# A minibinder on the helix and strand edge of a bacterial archease

A tyrosine stands out on one helix of the target, an aromatic ring among serines, acids and small hydrophobic side chains. That helix and the β-strand beside it form the main binding site on this archease domain-containing protein from bacteria. Every structure here is a model, and whether an edit strengthens, weakens or maintains binding is decided by computation, without measurement.

Target sequence: MKVEAHTIKEVFEAALLGMSEIMKEGFCNRPSKGPLKVDLRITSKDRTCLLIDFLSEALSVSYDEKAVFCQLEIKKMKSNLLEASIYGAAIDKLDEEIKAVTYHEANLIKNQQNKWETFIIFDI

Starting binder, 63 residues: MKFTRKSAEEKAEKQLEANKRVGLNDVESVSVELPDDPNVVILIFKKKDGREVQIRRRAREPN

Predicted starting complex, target first:
Amino acid sequence: MKVEAHTIKEVFEAALLGMSEIMKEGFCNRPSKGPLKVDLRITSKDRTCLLIDFLSEALSVSYDEKAVFCQLEIKKMKSNLLEASIYGAAIDKLDEEIKAVTYHEANLIKNQQNKWETFIIFDI
Amino acid sequence: MKFTRKSAEEKAEKQLEANKRVGLNDVESVSVELPDDPNVVILIFKKKDGREVQIRRRAREPN
């Protein structure tokens, strides 16, 4: 999966949505945030690792809650710290079960169009 | 609907299992914190490399 956006915040938002679309296509077309809210505080080595670690923790919470999270609200973000909320809803069955979010090919950088981009590879 | 010490620890164990399922096997210890809101628990995962992940969970509504 390739993610590209004007800001790092939007990259994180798009990455969560993209992962959730893999888990259940069309689920995140909902008009509401959903009833479930989980707050996360994650530390990592750099912003690339922070993105992968965030997706991995969100994936873990999705399995534990039997839910899909579609929306991200960032409260604080530094290159090595994320404080955020994720919002979602319970689901009976997933389309795909993601085994892991890998660090392979991940490199969050600005491109020549002044956008932030990275590849994200899921182990399915 | 309220977290007790016991139910908070059970929630932490469930999340640790989910962590292992997705390859998050680097946890050194887990602890729980019960804030003023009785419907909330804070799960604190200390990683082997000294990093920390805090996850604040709310008790789900029954059917």

In the starting model, the binder's first helix lies against the target helix around Ser60 and Tyr63. The binder's third strand pairs with the target strand around Asp39 and Arg41. Each round makes several edits to the running best, which at first is the starting design.

## The paired strands and their surroundings

Round 1 changes asparagine 39 to glutamine and arginine 57 to valine. Where these edits are made, the binder's predicted affinity climbs sharply. Binder position 39 is in a loop and has no lasting target contact in either form. Arg57, on the third strand, lay against target Val38 and Glu65 and formed salt bridges with Asp64 and Glu65. Valine gives up the bridges and only grazes Val38 and Glu65.

Meanwhile, on the binder helix, Gln15 settles against target Asp64, and the Ala18 backbone gains a hydrogen bond to target Ser60. Valine suits a β-strand, and its smaller size may let the helix seat better, though the two edits cannot be credited separately. Both are carried forward in the new running best.

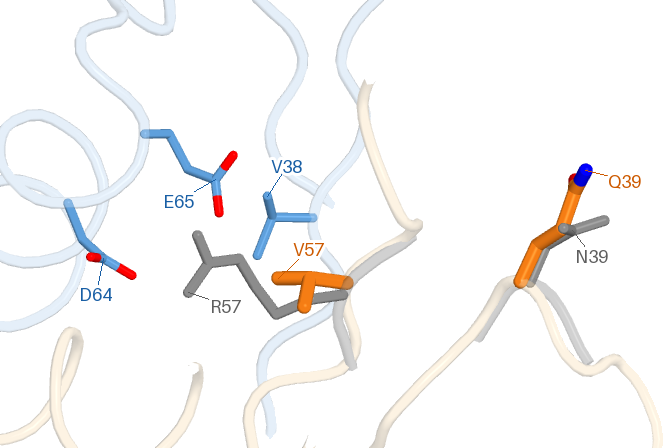
Arginine 57 to valine and asparagine 39 to glutamine, with old side chains in gray, new ones in orange, and target Val38, Asp64 and Glu65 in blue. Each close-up shows one of several predicted models, with close polar atoms joined by dashes; a bond that most other predictions lack is treated as absent in the text.

Round 2 changes leucine 24 to lysine, aspartate 49 to asparagine and arginine 60 to asparagine. The modeling suggests that these edits greatly loosen binding relative to the running best. All are in binder loops. Leu24 covered target Ser56 and Glu57, while Asp49 only brushed target Lys45. Arg60 rested on target Leu36 and held Glu65 by a salt bridge and a hydrogen bond to its backbone, a job for which asparagine lacks both charge and reach. The variant cannot be placed reliably, so its new contacts are unknown, and the edits are dropped.

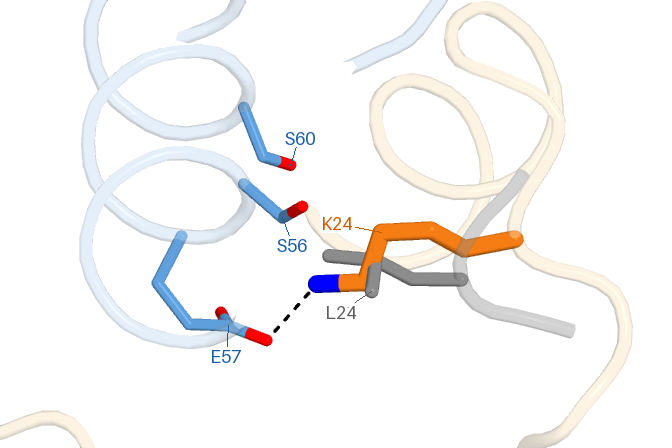
Leucine 24 to lysine, with target Ser56, Glu57 and Ser60.

Round 3 changes glutamine 15 to arginine, arginine 51 to histidine and glutamate 52 to aspartate. These edits are predicted to make the binder bind much worse. Binder Gln15 hydrogen-bonded to target Ser60 and lay against Val61 and Asp64. On the third strand, Arg51 touched target Thr43 and Ser44 and bridged to Asp53, while Glu52 paired backbones with target Thr43. No dependable complex emerges. Histidine, shorter and mostly neutral, would probably forfeit the bridge, and arginine may crowd position 15. None is kept.

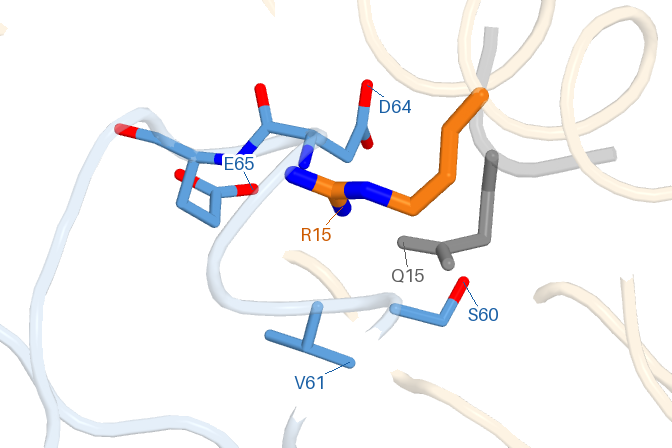
Glutamine 15 to arginine, overlaid on the earlier pose, with target Ser60, Val61, Asp64 and Glu65.

Round 4 changes asparagine 19 to glutamine and glutamine 54 to histidine. Next to the running best, this variant is expected to bind far worse. Asn19, on the binder helix, hydrogen-bonded to target Ser60. Gln54, on the third strand, paired backbones with target Arg41 and leaned against it. The variant's placement is uncertain, and the old contacts do not explain the loss, since both replacements are polar and histidine can make the same backbone bonds. The pair is set aside.

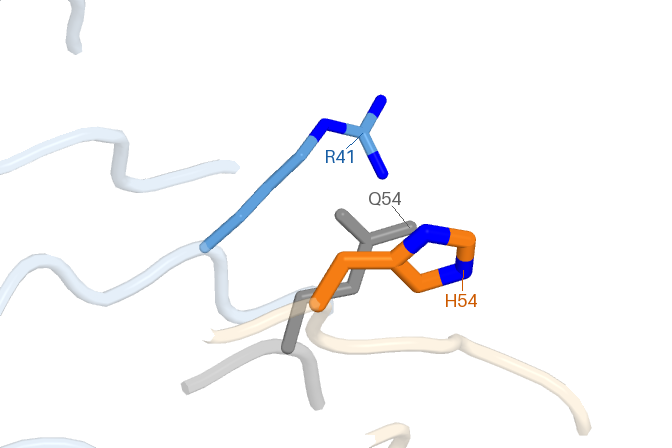
Glutamine 54 to histidine, overlaid on the earlier pose, with target Arg41.

Round 5 changes isoleucine 55 to methionine and arginine 60 to histidine. Against the target, the variant performs far worse than the running best in the prediction. Binder Ile55 sat against target Leu40 and Val61, a hydrophobic patch where strand meets helix. Methionine is also nonpolar, but more flexible and less suited to a strand, and histidine is unlikely to reproduce Arg60's hold on target Glu65. Either could matter. With no credible binding arrangement, the variant is discarded.

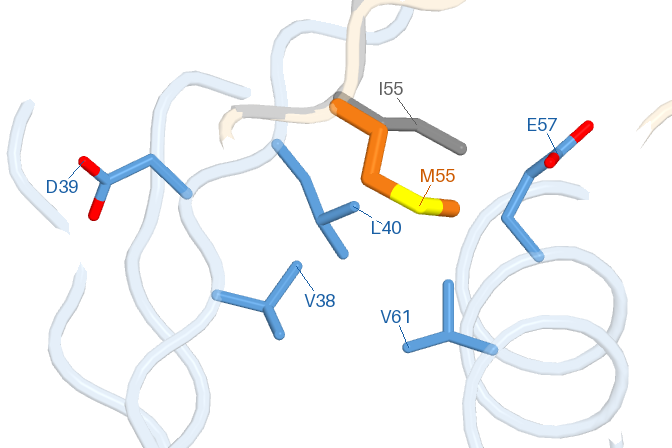
Isoleucine 55 to methionine, overlaid on the earlier pose, with target Val38, Asp39, Leu40, Glu57 and Val61.

Round 6 changes leucine 16 to tyrosine, asparagine 19 to leucine and glutamine 54 to histidine. Introduced into the running best, these edits produce a large predicted loss in binding, and the complex is poorly defined. Leucine at binder position 19 has no side-chain group to hydrogen-bond with target Ser60. Leu16, on the same helix, had no regular target contact, so any harm from tyrosine may be indirect. The part played by His54, opposite target Arg41, cannot be separated out. The running best stands.

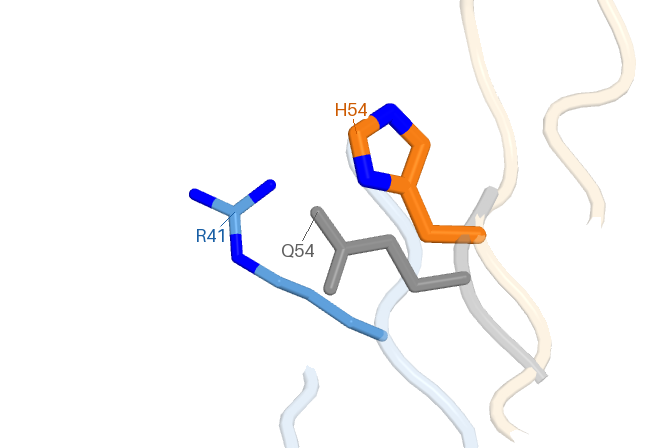
Glutamine 54 to histidine, with target Arg41.

Round 7 changes leucine 24 to glutamine and glutamine 54 to histidine. With these edits, predicted affinity falls steeply. Binder Leu24 offered a nonpolar surface to target Ser56 and Glu57, and even a glutamate has a hydrocarbon stem to rest against. Polar glutamine may serve less well there. That remains an inference, because the position opposite target Arg41 changes too and the model finds no settled fit. Neither edit is retained.

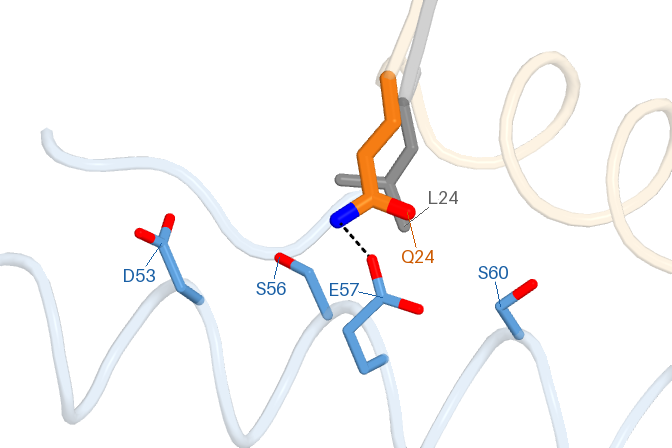
Leucine 24 to glutamine, with target Asp53, Ser56, Glu57 and Ser60.

## The helix against the target helix

Round 8 changes lysine 11 to arginine and glutamine 15 to arginine. The modeling suggests much looser binding than for the running best. Binder Lys11 bridged to target Asp64 and Glu65, and Gln15, one turn along, sat against Ser60, Val61 and Asp64. Arginines look attractive beside these acids, yet no trustworthy complex results. Two bulky, like-charged groups may fit poorly here, and Arg15 also featured in round 3's loss. The edits are dropped.

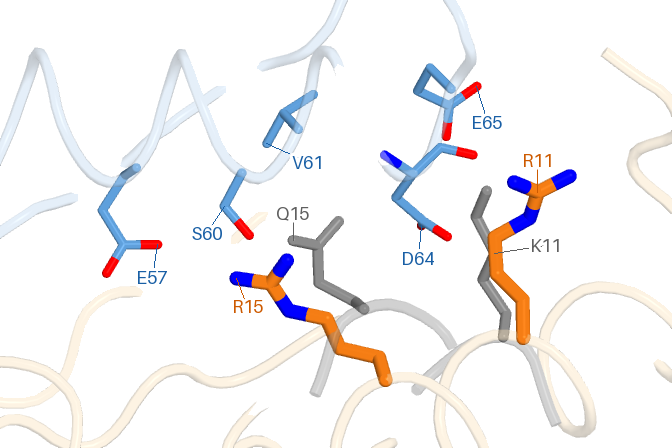
Glutamine 15 to arginine and lysine 11 to arginine, overlaid on the earlier pose, with target Glu57, Ser60, Val61, Asp64 and Glu65.

Round 9 changes lysine 11 to arginine, arginine 21 to lysine and leucine 24 to valine. By prediction, these edits make the binder bind much worse. Each keeps its chemical class but alters shape. Binder Arg21 lay on target Tyr63, and lysine lacks the flat guanidinium group that suits an aromatic ring. Valine may fall short of target Ser56 and Glu57, while arginine would approach Asp64 and Glu65 differently from Lys11. The placement is too doubtful to test these ideas, and nothing is kept.

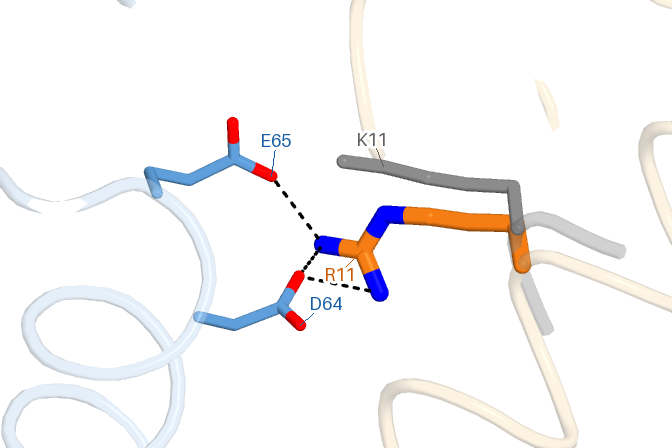
Lysine 11 to arginine, with target Asp64 and Glu65.

Round 10 changes valine 22 to phenylalanine and arginine 60 to isoleucine. Compared with the running best, the variant is expected to bind far worse. Binder Val22 nestled against target Leu59, Ser60 and Tyr63, where a phenyl ring may be too large. Isoleucine at binder position 60 could still meet target Leu36, but its side chain cannot bond with Glu65. The model reaches no firm arrangement, and the running best is unchanged.

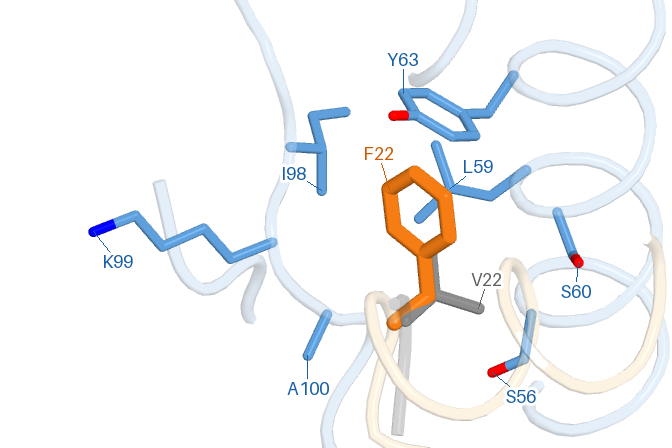
Valine 22 to phenylalanine, with target Ser56, Leu59, Ser60, Tyr63, Ile98, Lys99 and Ala100.

Round 11 changes valine 22 to phenylalanine and leucine 24 to asparagine. In the prediction, this variant performs far below the running best, again without a reliable complex. These binder residues together covered the target helix from Ser56 to Tyr63. Enlarging one while making the other short and polar plausibly spoils that fit, although neither is tested alone. Both are discarded.

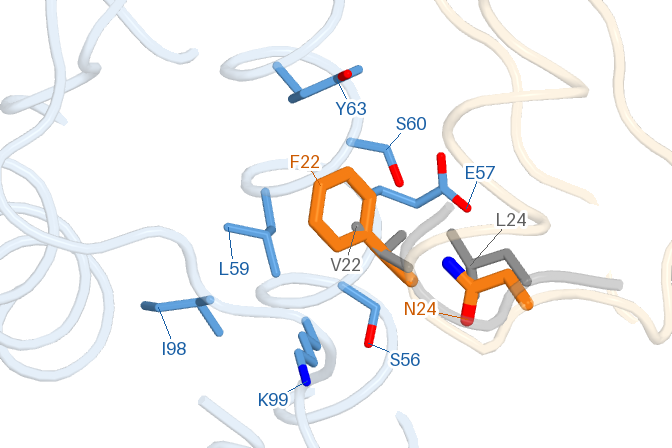
Valine 22 to phenylalanine and leucine 24 to asparagine, with target Ser56, Glu57, Leu59, Ser60, Tyr63, Ile98 and Lys99.

Round 12 changes glutamate 10 to alanine, asparagine 19 to glutamine and valine 41 to alanine. Introduced into the running best, they produce a predicted gain in binding. Binder positions 10, on the helix, and 41, on the second strand, have no lasting target contact before or after. Gln19, one methylene longer than asparagine, exchanges the hydrogen bonds to target Ser60 for one to Glu57. Binder Ala18 loses its backbone bond to Ser60 but rests against it.

The new bond may help, but Gln19 also appeared in round 4's loss, so its value seems to depend on its company, and the alanines may contribute. All three edits enter the running best.

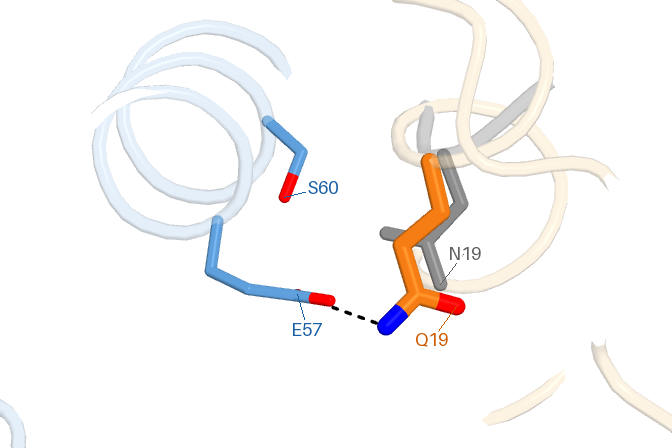
Asparagine 19 to glutamine, with target Glu57 and Ser60.

## The strand edge and the periphery

Round 13 changes lysine 14 to arginine, glutamine 54 to arginine and valine 57 to arginine. Where these edits are made, predicted affinity drops sharply. Binder Lys14 only skimmed target Asp64, and Val57 now rested on target Val38. Restoring Arg57 reverses part of round 1, while Arg54 puts a positive charge opposite target Arg41, which may repel it. The starting design docked with Arg57, so that residue alone is unlikely to explain why this variant has no clear placement. The edits are dropped.

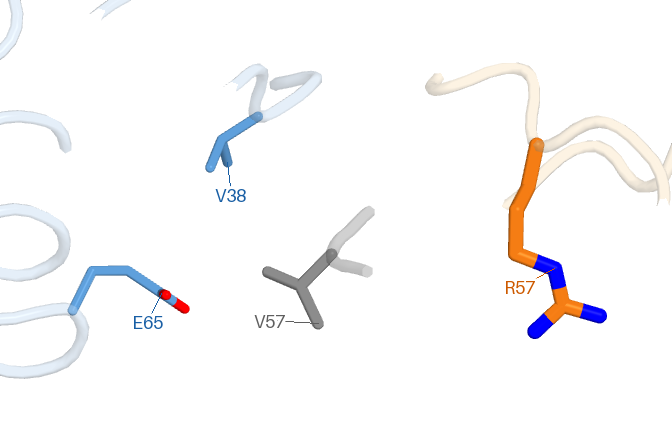
Valine 57 to arginine, overlaid on the earlier pose, with target Val38 and Glu65.

Round 14 changes arginine 21 to valine and arginine 60 to lysine. The modeling points to far looser binding than for the running best and gives no convincing complex. Binder Arg21 lay on target Tyr63 and, in this background, also bridged to Glu97. Valine has neither the length nor the charge for that. Lys60 stays positive but may not match arginine's hold on both the side chain and backbone of target Glu65. Neither is kept.

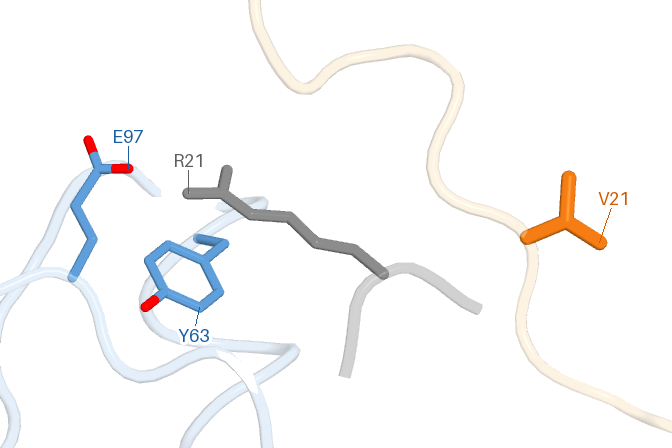
Arginine 21 to valine, overlaid on the earlier pose, with target Tyr63 and Glu97.

Round 15 changes glutamine 54 to histidine and glutamate 61 to aspartate. These edits are predicted to make little difference to binding. Binder His54 pairs backbones with target Arg41 and leans against it, as glutamine did. Position 61, in the binder's terminal loop, has no stable target contact in either form. Histidine can therefore be accommodated, at least in this background, and should not take sole blame for the earlier losses. The running best stays.

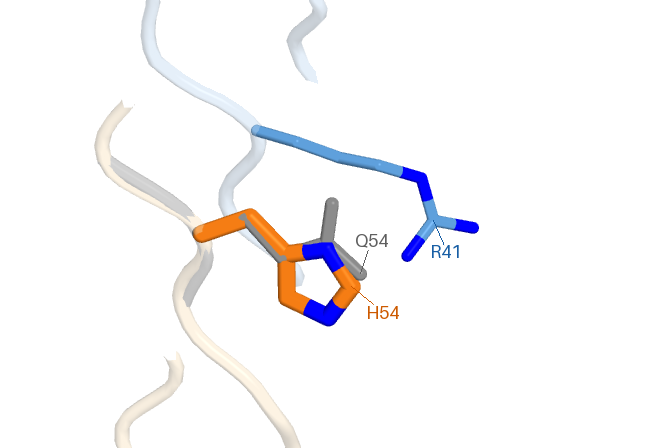
Glutamine 54 to histidine, with target Arg41.

Round 16 changes leucine 16 to tyrosine, glutamine 54 to histidine and glutamate 61 to aspartate. Next to the running best, the variant is expected to bind much worse, and its placement is unreliable. It differs from round 15 only by Tyr16, which ties the loss to that edit in this setting. Binder Leu16 had no regular target contact, so the larger ring may disturb how the helix sits within the binder's own fold. The variant is discarded.

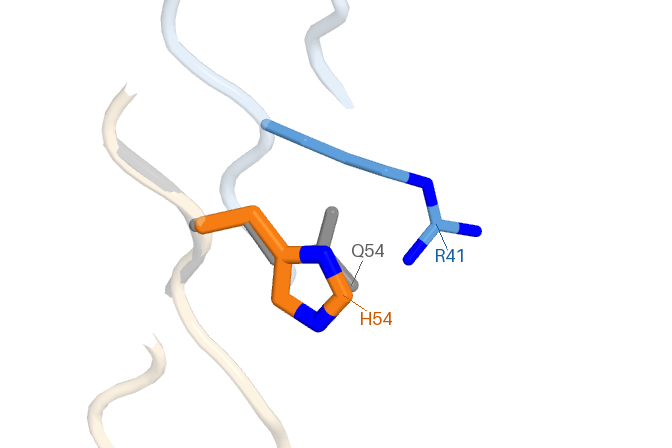
Glutamine 54 to histidine, overlaid on the earlier pose, with target Arg41.

Round 17 changes methionine 1 to glutamine and valine 30 to threonine. The variant is predicted to perform far worse than the running best. Neither the binder's N-terminal residue nor position 30, on its first strand, holds a target contact before or after. Yet the binder shifts: its Val57 leaves target Val38, and its Arg60 loses target Leu36 and the bond to Glu65's backbone. The contacts do not reveal why, though added polarity may unsettle the fold. The edits are dropped.

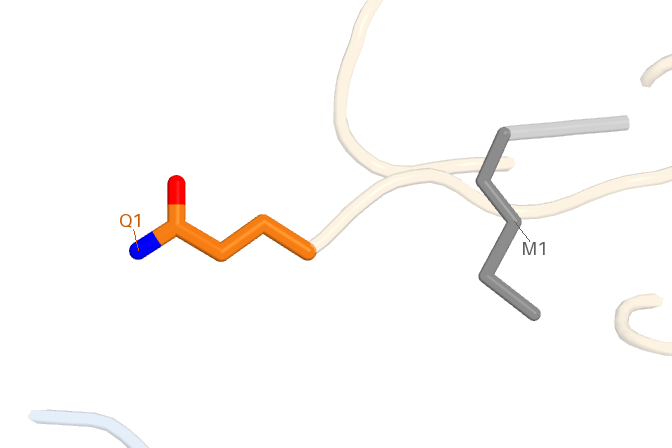
Methionine 1 to glutamine, with the old binder overlaid on the new pose and no target residue near enough to draw.

Round 18 changes lysine 46 to valine and glutamine 54 to histidine. Introduced into the running best, they produce essentially no net change in predicted binding. Binder position 46, on the second strand, has no persistent target contact either way. His54 keeps the backbone pairing with target Arg41 but no longer leans against it, and binder Val53 loses touch with target Ile42. The preserved pairing may be why these losses cost so little. The running best is unchanged.

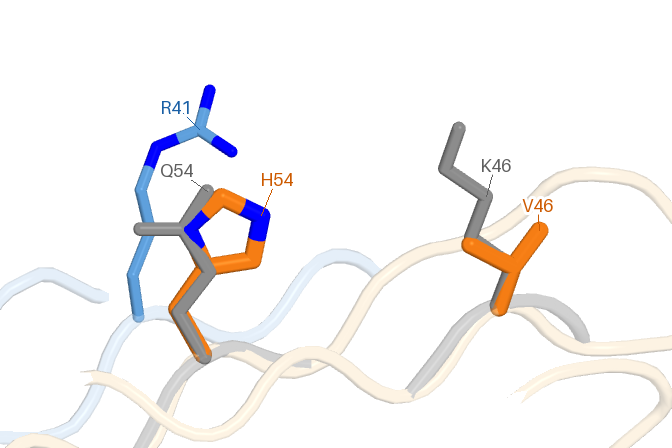
Glutamine 54 to histidine and lysine 46 to valine, with target Arg41.

## What this target wants

The best design overall comes from round 12. It carries Gln39 and Val57 from round 1, together with Ala10, Gln19 and Ala41. It is predicted to bind far better than the start, and its interface is modeled with confidence.

Final sequence: MKFTRKSAEAKAEKQLEAQKRVGLNDVESVSVELPDDPQVAILIFKKKDGREVQIRVRAREPN

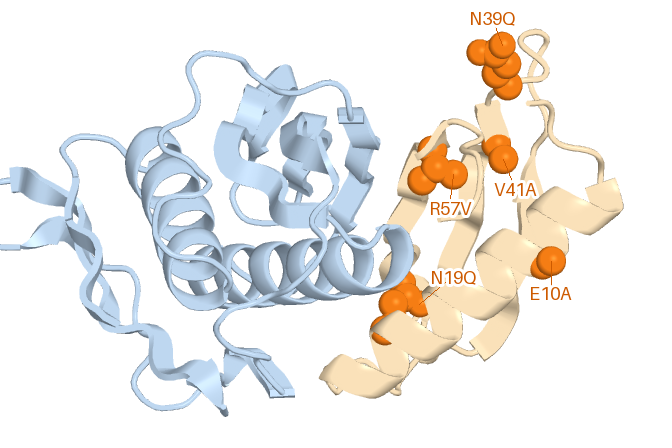
The final complex, with the target in pale blue, the binder in pale orange and side chains that differ from the start as orange spheres.

The predictions favor a binder strand paired with target Asp39, Arg41 and Thr43 through the backbones of binder positions 56, 54 and 52. Between and beside these, branched hydrophobic side chains suit the site: binder Val53 on target Ile42, Ile55 on Leu40 and Val61, and Val57 on Val38. Position 54 can take glutamine or, in the final background, histidine.

Along the target helix, the favored binder has small Ala18 against Ser60, compact Val22 by Leu59 and Tyr63, and Leu24 over Ser56 and Glu57. Neutral amides supply hydrogen bonds, from binder Gln15 to target Ser60 and from Gln19 to Glu57. Positive side chains meet the surrounding target acids: Lys11 with Asp64 and Glu65, Arg21 with Glu97 while lying on Tyr63, Arg51 with Asp53, Arg56 with Asp39, and Arg60 with Glu65.

The predictions disfavor variants that replace binder Leu24, Arg21 or Arg60, put phenylalanine at 22, or add arginines at 11 and 15, although these edits always come with others. Extra salt bridges are no guarantee, since round 1 improves while giving some up. Positions away from the target also need care, with tyrosine at binder position 16 the clearest edit to avoid.